The target is a domain of copper-transporting ATPase 1, the copper pump associated with Menkes disease. The binder, an antibody Fv, covers a site formed by two helices and their adjoining loops. All structures and binding changes here are a computational model's predictions, not observations.

Target sequence: MKTVLKVEGMTCEHCVKHVKEALEGVAGVKSAKVSLKDKSAKVDHSDSVTPEKLKAAVTEAGFEAA

Starting design: VH: QVQLQQSGPRLVRPSQTLSLTCAISGDSILSSYPFWSWIRQSPSRGLEWLGRTFPLSPGKNDYAVSVKSRITVNPDTSRNQFTLQLNSVTPEDTALYYCARLRHGNTENSRHYWGQGTLVTVSS VL: QSALTQPASVSGSPGQSITISCTGTSSDLVGMYLVTWYQQHPDKAPKVLLYYAVDRASGVSSRFSGSKSGNTASLTISGLQAEDQADYHCSSLTRNGNRVFGGGTKLTVL

Computed backbone of the complex, before any changes:
Amino acid sequence: MKTVLKVEGMTCEHCVKHVKEALEGVAGVKSAKVSLKDKSAKVDHSDSVTPEKLKAAVTEAGFEAA
Amino acid sequence: QVQLQQSGPRLVRPSQTLSLTCAISGDSILSSYPFWSWIRQSPSRGLEWLGRTFPLSPGKNDYAVSVKSRITVNPDTSRNQFTLQLNSVTPEDTALYYCARLRHGNTENSRHYWGQGTLVTVSS
Amino acid sequence: QSALTQPASVSGSPGQSITISCTGTSSDLVGMYLVTWYQQHPDKAPKVLLYYAVDRASGVSSRFSGSKSGNTASLTISGLQAEDQADYHCSSLTRNGNRVFGGGTKLTVL
């Protein structure tokens, strides 16, 4: 499955790396493509992963997710 | 093997600054940003999260409301460590202090690691 | 404002299953899906059992499982063993970045 999140608060490529690491640390996530320019993350994941869990991972990394 | 080694004085007088250091080995302070945290534990308040550092953006550090006016967490990327400074301590700040890497997920980078703990007594 | 409530104590006999609850409000919390469960033996640092409410940390026995419903996350320990006697804490994250802990639950194995 694929989920697209809006991610606010990323100001540099280091922030992008941390958001990517946070999302890819969630069990069942295959990959995350994080765009500083688009303020978004495109996440490829199994059916067991919910958008709420993905948003929680971004929040824990110190960013806002929608 | 990630290890967090704490150091600092165990006795602090009231009104002074409590200062502790957490040295990181087996990981880089930059690779687990922003999960570098200080937590304390006391019989009366249980576990109490104090704050976390964003080493490349320290102005973005998150601090607990209860200590926000007195706390600073300082990253030192060159020494691969971070410090806790808690100003104007009172006996209510007596607690067992932990530094921690609080990170989630199924990979090695997702494991939580805690320092050994430092019991700090604030007393005359 | 305490955001997470745990029972002060629970008890069980070897071989039984027990459940520890962690109840929060939704006003200040991101939600119960960010709950982390910790086990703490005397004189030791807390150790993560579960994160994201239901995901076991690496190396944690399948006897430990998690669930959530509404504003409550639950830790279940099946096949209770003497070494499970410990303190258990839950934590979650508020929307402003503060991590909060429940008051802790003392598990006694009789």
């Amino acid at each position: 499955m694929k989920t697209v999140l809006k991610v606010e608060g990323m100001t540099c490529e280091h922030c992008v790396k941390h958001v990517k690491e946070a999302l890819e640390g969630v069990a069942g996530v295959k990959s995350a493509k994080v765009s500083l320019k688009d303020k978004s993350a495109k996440v490829d994941h199994s059916d067991s992963v919910t958008p709420e869990k993905l948003k929680a991972a971004v929040t824990e990394a110190g960013f806002e997710a929608a | 093997q990630v290890q967090l080694q704490q150091s600092g004085p165990r006795l602090v007088r009231p009104s002074q600054t409590l200062s502790l250091t957490c040295a990181i080995s087996g990981d880089s302070i930059l690779s687990s940003y922003p999960f570098w945290s200080w937590i304390r534990q006391s019989p009366s308040r249980g576990l109490e999260w104090l704050g976390r550092t964003f080493p490349l953006s320290p102005g973005k550090n998150d601090y607990a409301v209860s200590v926000k006016s007195r706390i600073t967490v300082n990253p030192d990327t060159s020494r691969n460590q971070f410090t806790l400074q808690l100003n104007s301590v009172t006996p209510e700040d007596t607690a067992l202090y932990y530094c921690a890497r609080l990170r989630h997920g199924n990979t090695e980078n997702s494991r939580h690691y805690w320092g050994q703990g430092t019991l700090v007594t604030v007393s005359s | 404002q305490s955001a997470l409530t745990q029972p002060a104590s629970v008890s069980g006999s070897p071989g039984q299953s027990i459940t520890i609850s962690c109840t929060g409000t939704s006003s200040d919390l991101v939600g119960m899906y960010l709950v982390t469960w910790y086990q703490q033996h005397p004189d030791k640092a807390p150790k993560v059992l579960l994160y994201y409410a239901v995901d076991r940390a690496s190396g944690v026995s399948s006897r430990f499982s998690g669930s959530k419903s509404g504003n409550t996350a639950s830790l279940t320990i099946s096949g209770l063993q003497a070494e499970d006697q410990a303190d258990y804490h839950c934590s979650s994250l508020t929307r402003n970045g503060n991590r909060v802990f429940g008051g802790g639950t003392k598990l006694t194995v009789l």

Numbering is sequential along each chain, and antibody residues are always marked heavy or light. On one side of the site, heavy Tyr33 lies against target His14 and His18, while heavy Arg103 pairs with target Glu21. On the other, light Asp55 pairs with target Lys53, and both chains surround target Glu60, which forms a salt bridge with light Arg99.

The first round is heavy S31R in CDR-H1, where the serine only grazes target His18 and Glu21. The mutation is disfavored by the calculation, and the starting design remains the parent sequence. The variant has no reliable pose, so its contacts cannot explain the result. A long, positive side chain may simply fit poorly here, despite the nearby glutamate.

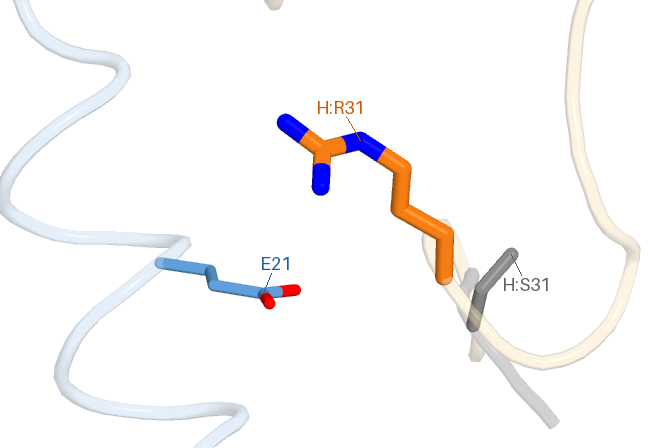
Heavy S31R near target Glu21, with the old side chain in gray, the new one in orange and the target residue in blue. Throughout, dashed lines are the polar contacts of just the one model drawn; the discussion ignores those that don't recur across predictions.

Next, light L93Y replaces a CDR-L3 leucine that rests on target Thr59 and Glu60. Predicted affinity falls, so the leucine stays. The model again cannot place the variant with confidence. One plausible reading is that a large, rigid ring finds too little room among the side chains gathered around target Glu60.

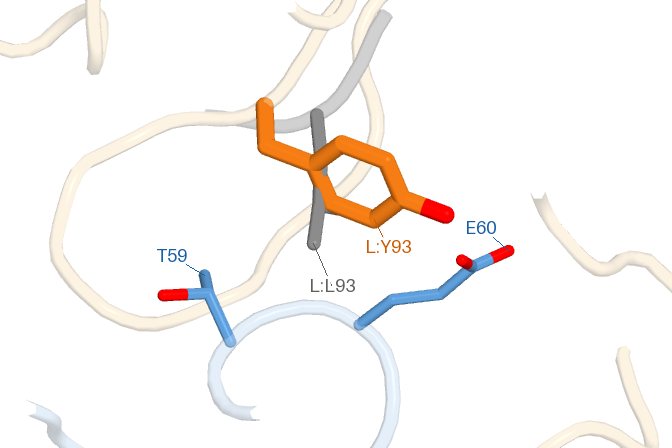
Light L93Y with target Thr59 and Glu60.

Heavy Y33F removes the hydroxyl from a CDR-H1 tyrosine that contacts target His14 and His18 and has a backbone hydrogen bond to the latter. The modelled interaction is about as strong as before, and the parent sequence is retained. Phenylalanine still lies against target His18, although the other contacts disappear. This suggests that the hydroxyl contributes little.

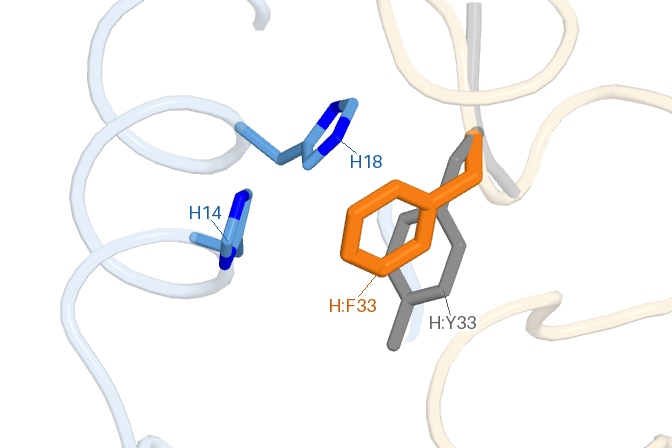
Heavy Y33F with target His14 and His18.

In CDR-H3, heavy L102N puts a polar amide in place of a leucine that just brushes target Glu60. The mutation is computed to be neutral and is not carried forward. Asparagine has no lasting contact with the target, and its surroundings shift. Heavy Phe54 replaces heavy Pro34 and Phe35 against target Ala61, heavy Lys60 reaches target Phe63, and light Tyr52 reaches target Ala56, while heavy Tyr33 leaves target His14. The gains and losses may roughly cancel.

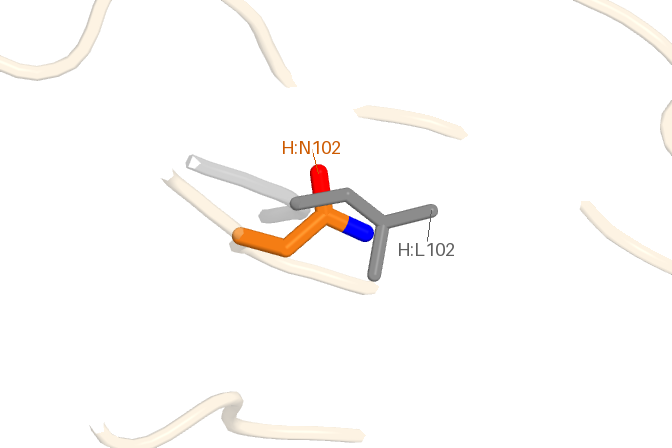
Heavy L102N, with no target residue close enough to be drawn.

Heavy Y33R returns to the tyrosine beside target His14 and His18, exchanging its ring for a flexible, charged side chain. This variant is expected to be a weaker binder and is set aside. Its pose is too uncertain to interpret, but since phenylalanine is tolerated, the likely cost is losing the aromatic ring, adding positive charge near target Lys17, or both.

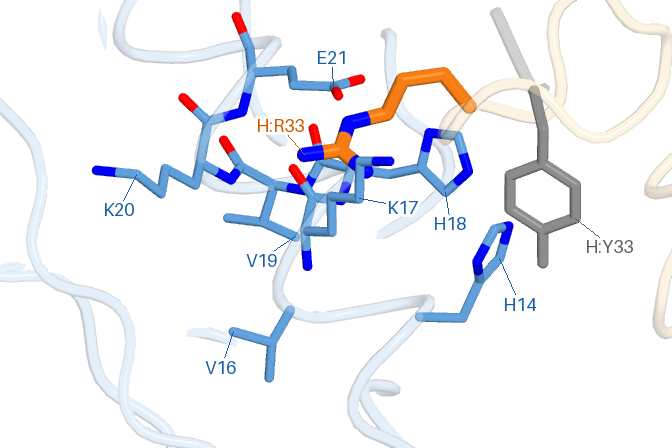
Heavy Y33R laid onto the earlier design's pose, with target residues including His14, Lys17, His18 and Glu21.

The following round tries heavy S31N at the serine that skims target His18 and Glu21. Predicted affinity is essentially unchanged, and the serine stays. Asparagine makes only glancing contact with target Lys17 and Glu21. Taken with the arginine result, this peripheral position seems to accept modest, uncharged polar residues without getting much from them.

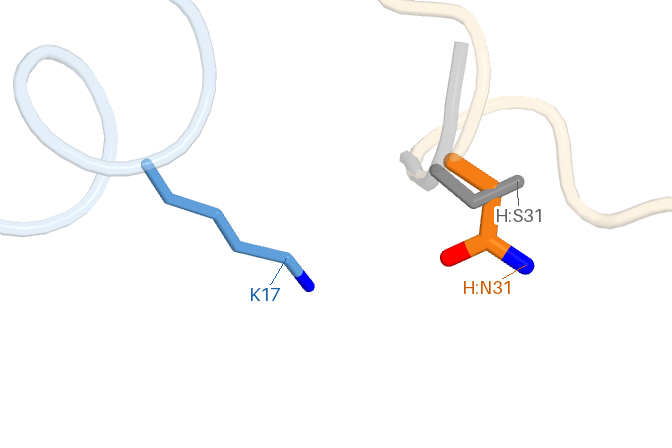
Heavy S31N with target Lys17.

Heavy S110Y enlarges a CDR-H3 serine that scarcely reaches target Gly25. The calculation shows no clear preference, so the parent sequence stands. The tyrosine does settle against target Gly25, but heavy Tyr33 loses its packing with target His14 and its backbone hydrogen bond to target His18. A contact gained in one loop may be paid for in another.

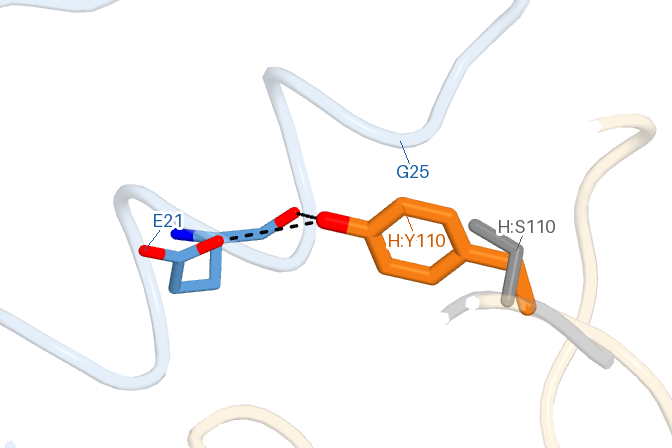
Heavy S110Y with target Glu21 and Gly25.

Light G97R adds a long side chain at a CDR-L3 glycine that has no persistent target contact. The modelled interaction gets stronger, and this variant becomes the parent sequence. The arginine lies against target Gly62, in the loop just beyond the second helix. No salt bridge appears, so the benefit probably comes from reaching that loop, where the target's glycine leaves the backbone accessible.

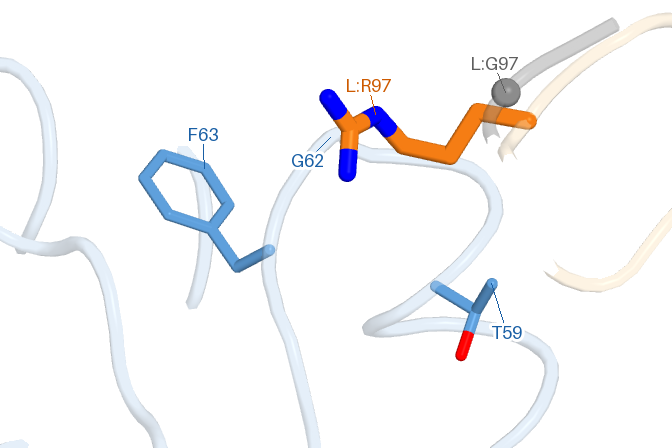
Light G97R with target Thr59, Gly62 and Phe63.

Light D55E lengthens the CDR-L2 aspartate that forms a salt bridge with target Lys53. The mutation is computed to be unfavorable and is dropped. Glutamate keeps the bridge, but neighboring light Tyr52 loses its packing against target Ala57. Accommodating the extra methylene may nudge the loop, which would explain why preserving the charge is not enough.

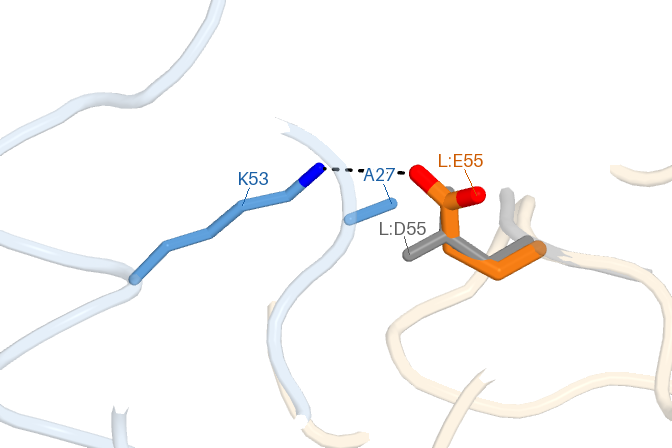
Light D55E with target Ala27 and Lys53.

In CDR-H2, heavy S57I puts a branched hydrophobic residue in place of a serine with no stable hold on the target. Predicted affinity rises sharply, and the mutation joins light G97R in the parent sequence. Isoleucine nestles against target His14, Cys15 and His18. Around it, heavy Tyr33 gains contact with target Lys17, heavy Pro34 gains a backbone hydrogen bond to target His18, and heavy Phe54 meets that same histidine. Histidine ring faces and cysteine are good partners for an aliphatic side chain, so isoleucine probably fills a gap and helps seat both loops on the first helix.

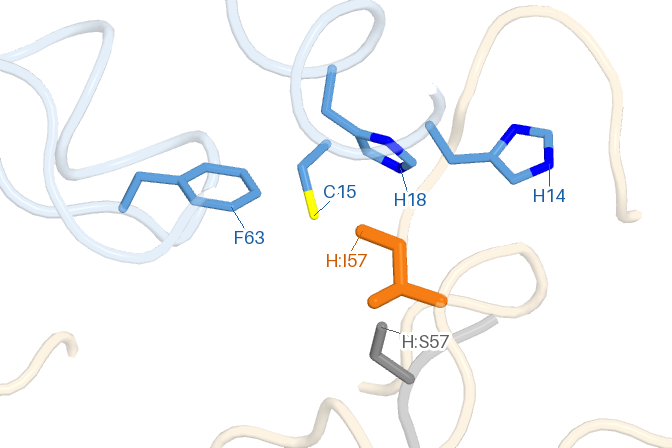
Heavy S57I with target His14, Cys15, His18 and Phe63.

Heavy R52K changes the CDR-H2 arginine that donates a hydrogen bond to the backbone of target Glu60. The modelled interaction gets much weaker, and the arginine is kept. Lysine makes the same bond, and the losses appear elsewhere. Hydrogen bonds vanish between heavy Pro34 and target His18 and between light Arg97 and the backbone of target Gly62, and light Tyr52 comes off target Ala57. Arginine's broad, flat guanidinium group may hold the whole Fv in an orientation that lysine's amine cannot maintain.

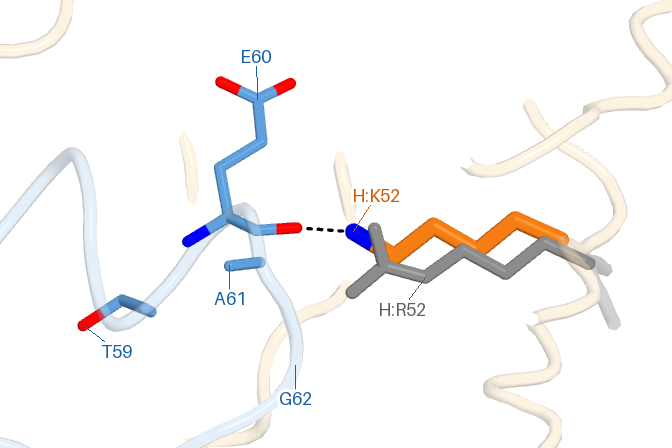
Heavy R52K with target Thr59, Glu60, Ala61 and Gly62.

The next round, light L34S, shrinks a CDR-L1 leucine that sits against target Ala56 and Glu60. The mutation is favored by the calculation and enters the parent sequence. Serine only brushes target Ala56, but heavy Leu56 now contacts target His18 and light Arg97 contacts target Phe63. The local contacts alone do not explain the gain. Possibly the leucine props the surfaces apart, and a smaller residue lets them close elsewhere.

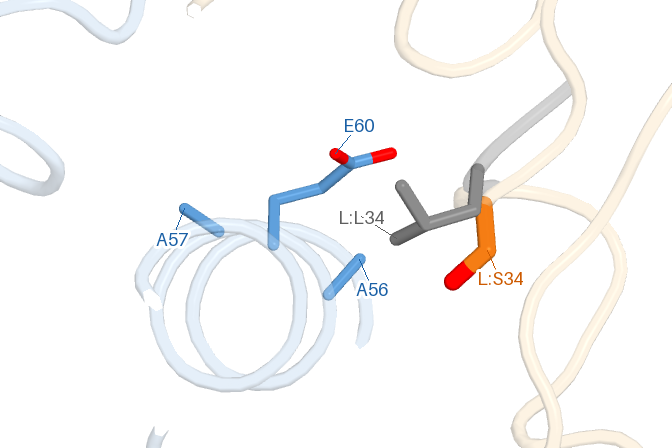
Light L34S with target Ala56, Ala57 and Glu60.

Heavy S32A takes the hydroxyl off a CDR-H1 serine in marginal contact with target Glu21. The variant is expected to be a weaker binder, so the parent sequence is unchanged. Alanine makes faint contact with target His18, while heavy Leu56 loses its packing on that residue. The serine may help shape its loop or suit the polar surroundings, though such sparse contacts leave the cause uncertain.

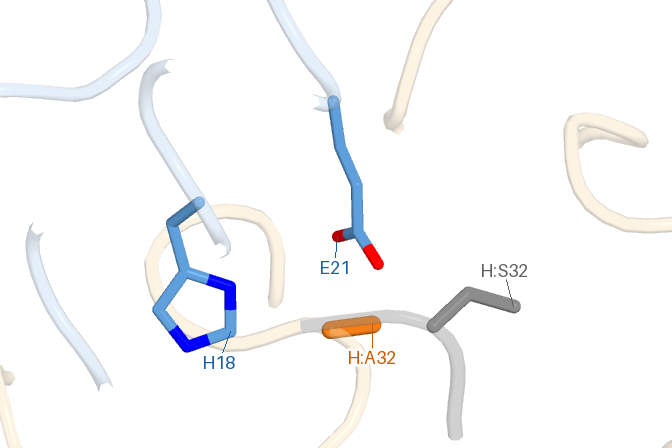
Heavy S32A with target His18 and Glu21.

Heavy Y33S cuts back the tyrosine, which in the current parent sequence lies on target Lys17 and His18 and has a backbone hydrogen bond to the histidine. Predicted affinity falls, and the tyrosine stays. Serine makes no sustained target contact. Heavy Pro34 trades its hydrogen bond to target His18 for packing, heavy Phe54 leaves that histidine, and heavy Leu56 loses a backbone hydrogen bond to target His14. With phenylalanine tolerated and both arginine and serine disfavored, the aromatic ring looks like the important feature.

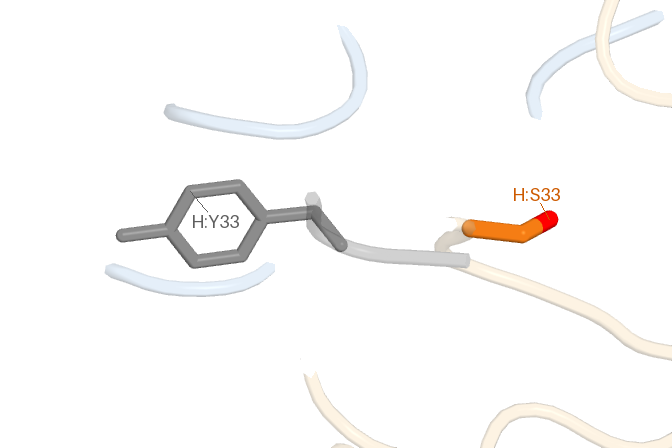
Heavy Y33S, with the old binder laid onto the new pose and no target residue close enough to be drawn.

Heavy F35W enlarges a CDR-H1 phenylalanine that by now only skims target Glu60. The mutation is computed to be unfavorable and is not kept. Tryptophan contacts target His18, Ala61 and Gly62 and hydrogen bonds to the alanine's backbone, while heavy Ile57 reaches target Cys12. However, heavy Phe54 comes off target Gly62, and heavy Pro34 and Leu56 lose their backbone hydrogen bonds to target His18 and His14, respectively. The larger ring seems to gain its contacts by displacing more valuable ones.

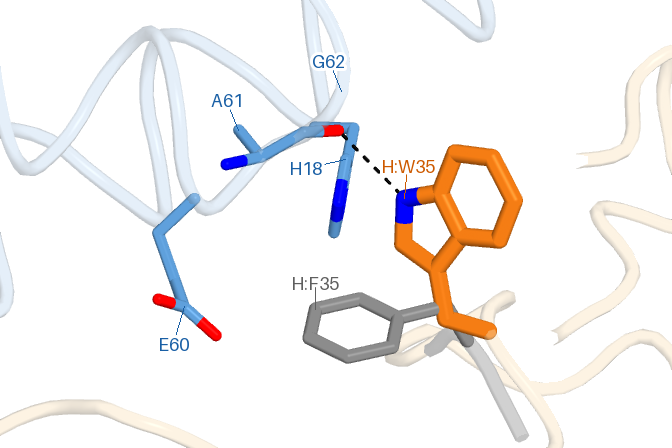
Heavy F35W with target His18, Glu60, Ala61 and Gly62.

The best design overall carries heavy S57I, light L34S and light G97R. It is expected to be a much stronger binder than the starting design, and its interface is modelled with confidence.

Final design: VH: QVQLQQSGPRLVRPSQTLSLTCAISGDSILSSYPFWSWIRQSPSRGLEWLGRTFPLIPGKNDYAVSVKSRITVNPDTSRNQFTLQLNSVTPEDTALYYCARLRHGNTENSRHYWGQGTLVTVSS VL: QSALTQPASVSGSPGQSITISCTGTSSDLVGMYSVTWYQQHPDKAPKVLLYYAVDRASGVSSRFSGSKSGNTASLTISGLQAEDQADYHCSSLTRNRNRVFGGGTKLTVL

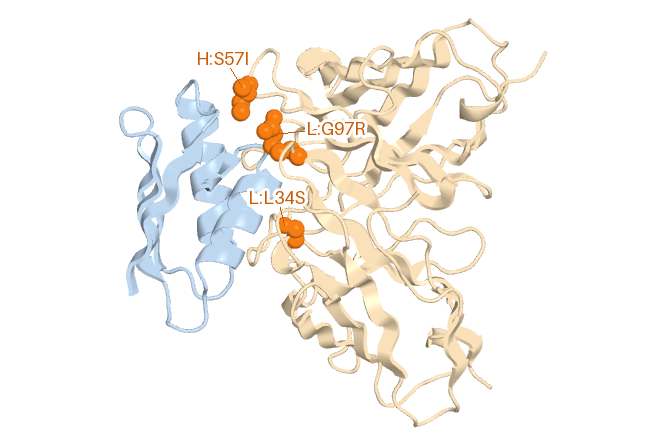
The whole final complex, with the target in pale blue, the binder in pale orange and the side chains that differ from the start as orange spheres.

Against the target's first helix, the predictions favor hydrophobic and aromatic cover over His14, Cys15 and His18. Isoleucine at heavy position 57 gives the largest computed gain, working alongside heavy Phe54, heavy Leu56 and an aromatic ring at heavy position 33. Heavy Arg103 supplies the opposite charge for target Glu21.

Around target Glu60 and the loop after it, the predictions favor well-placed arginines. Heavy Arg52 bonds to the backbone of target Thr59 and Glu60, light Arg99 pairs with the glutamate's side chain, and light Arg97 reaches target Gly62 and Phe63. Along the second helix, the preferred design keeps light Leu93 and Tyr52 for packing, the short light Asp55 opposite target Lys53, and a small serine at light position 34.

The calculations argue against extra bulk at heavy position 35 or light position 93, arginine at heavy positions 31 or 33, and removing the ring of heavy Tyr33 or the hydroxyl of heavy Ser32. They also disfavor the charge-preserving swaps at heavy Arg52 and light Asp55. On this target a mutation can keep or add contacts of its own and still lower predicted affinity, so judge each one by what happens across the whole interface.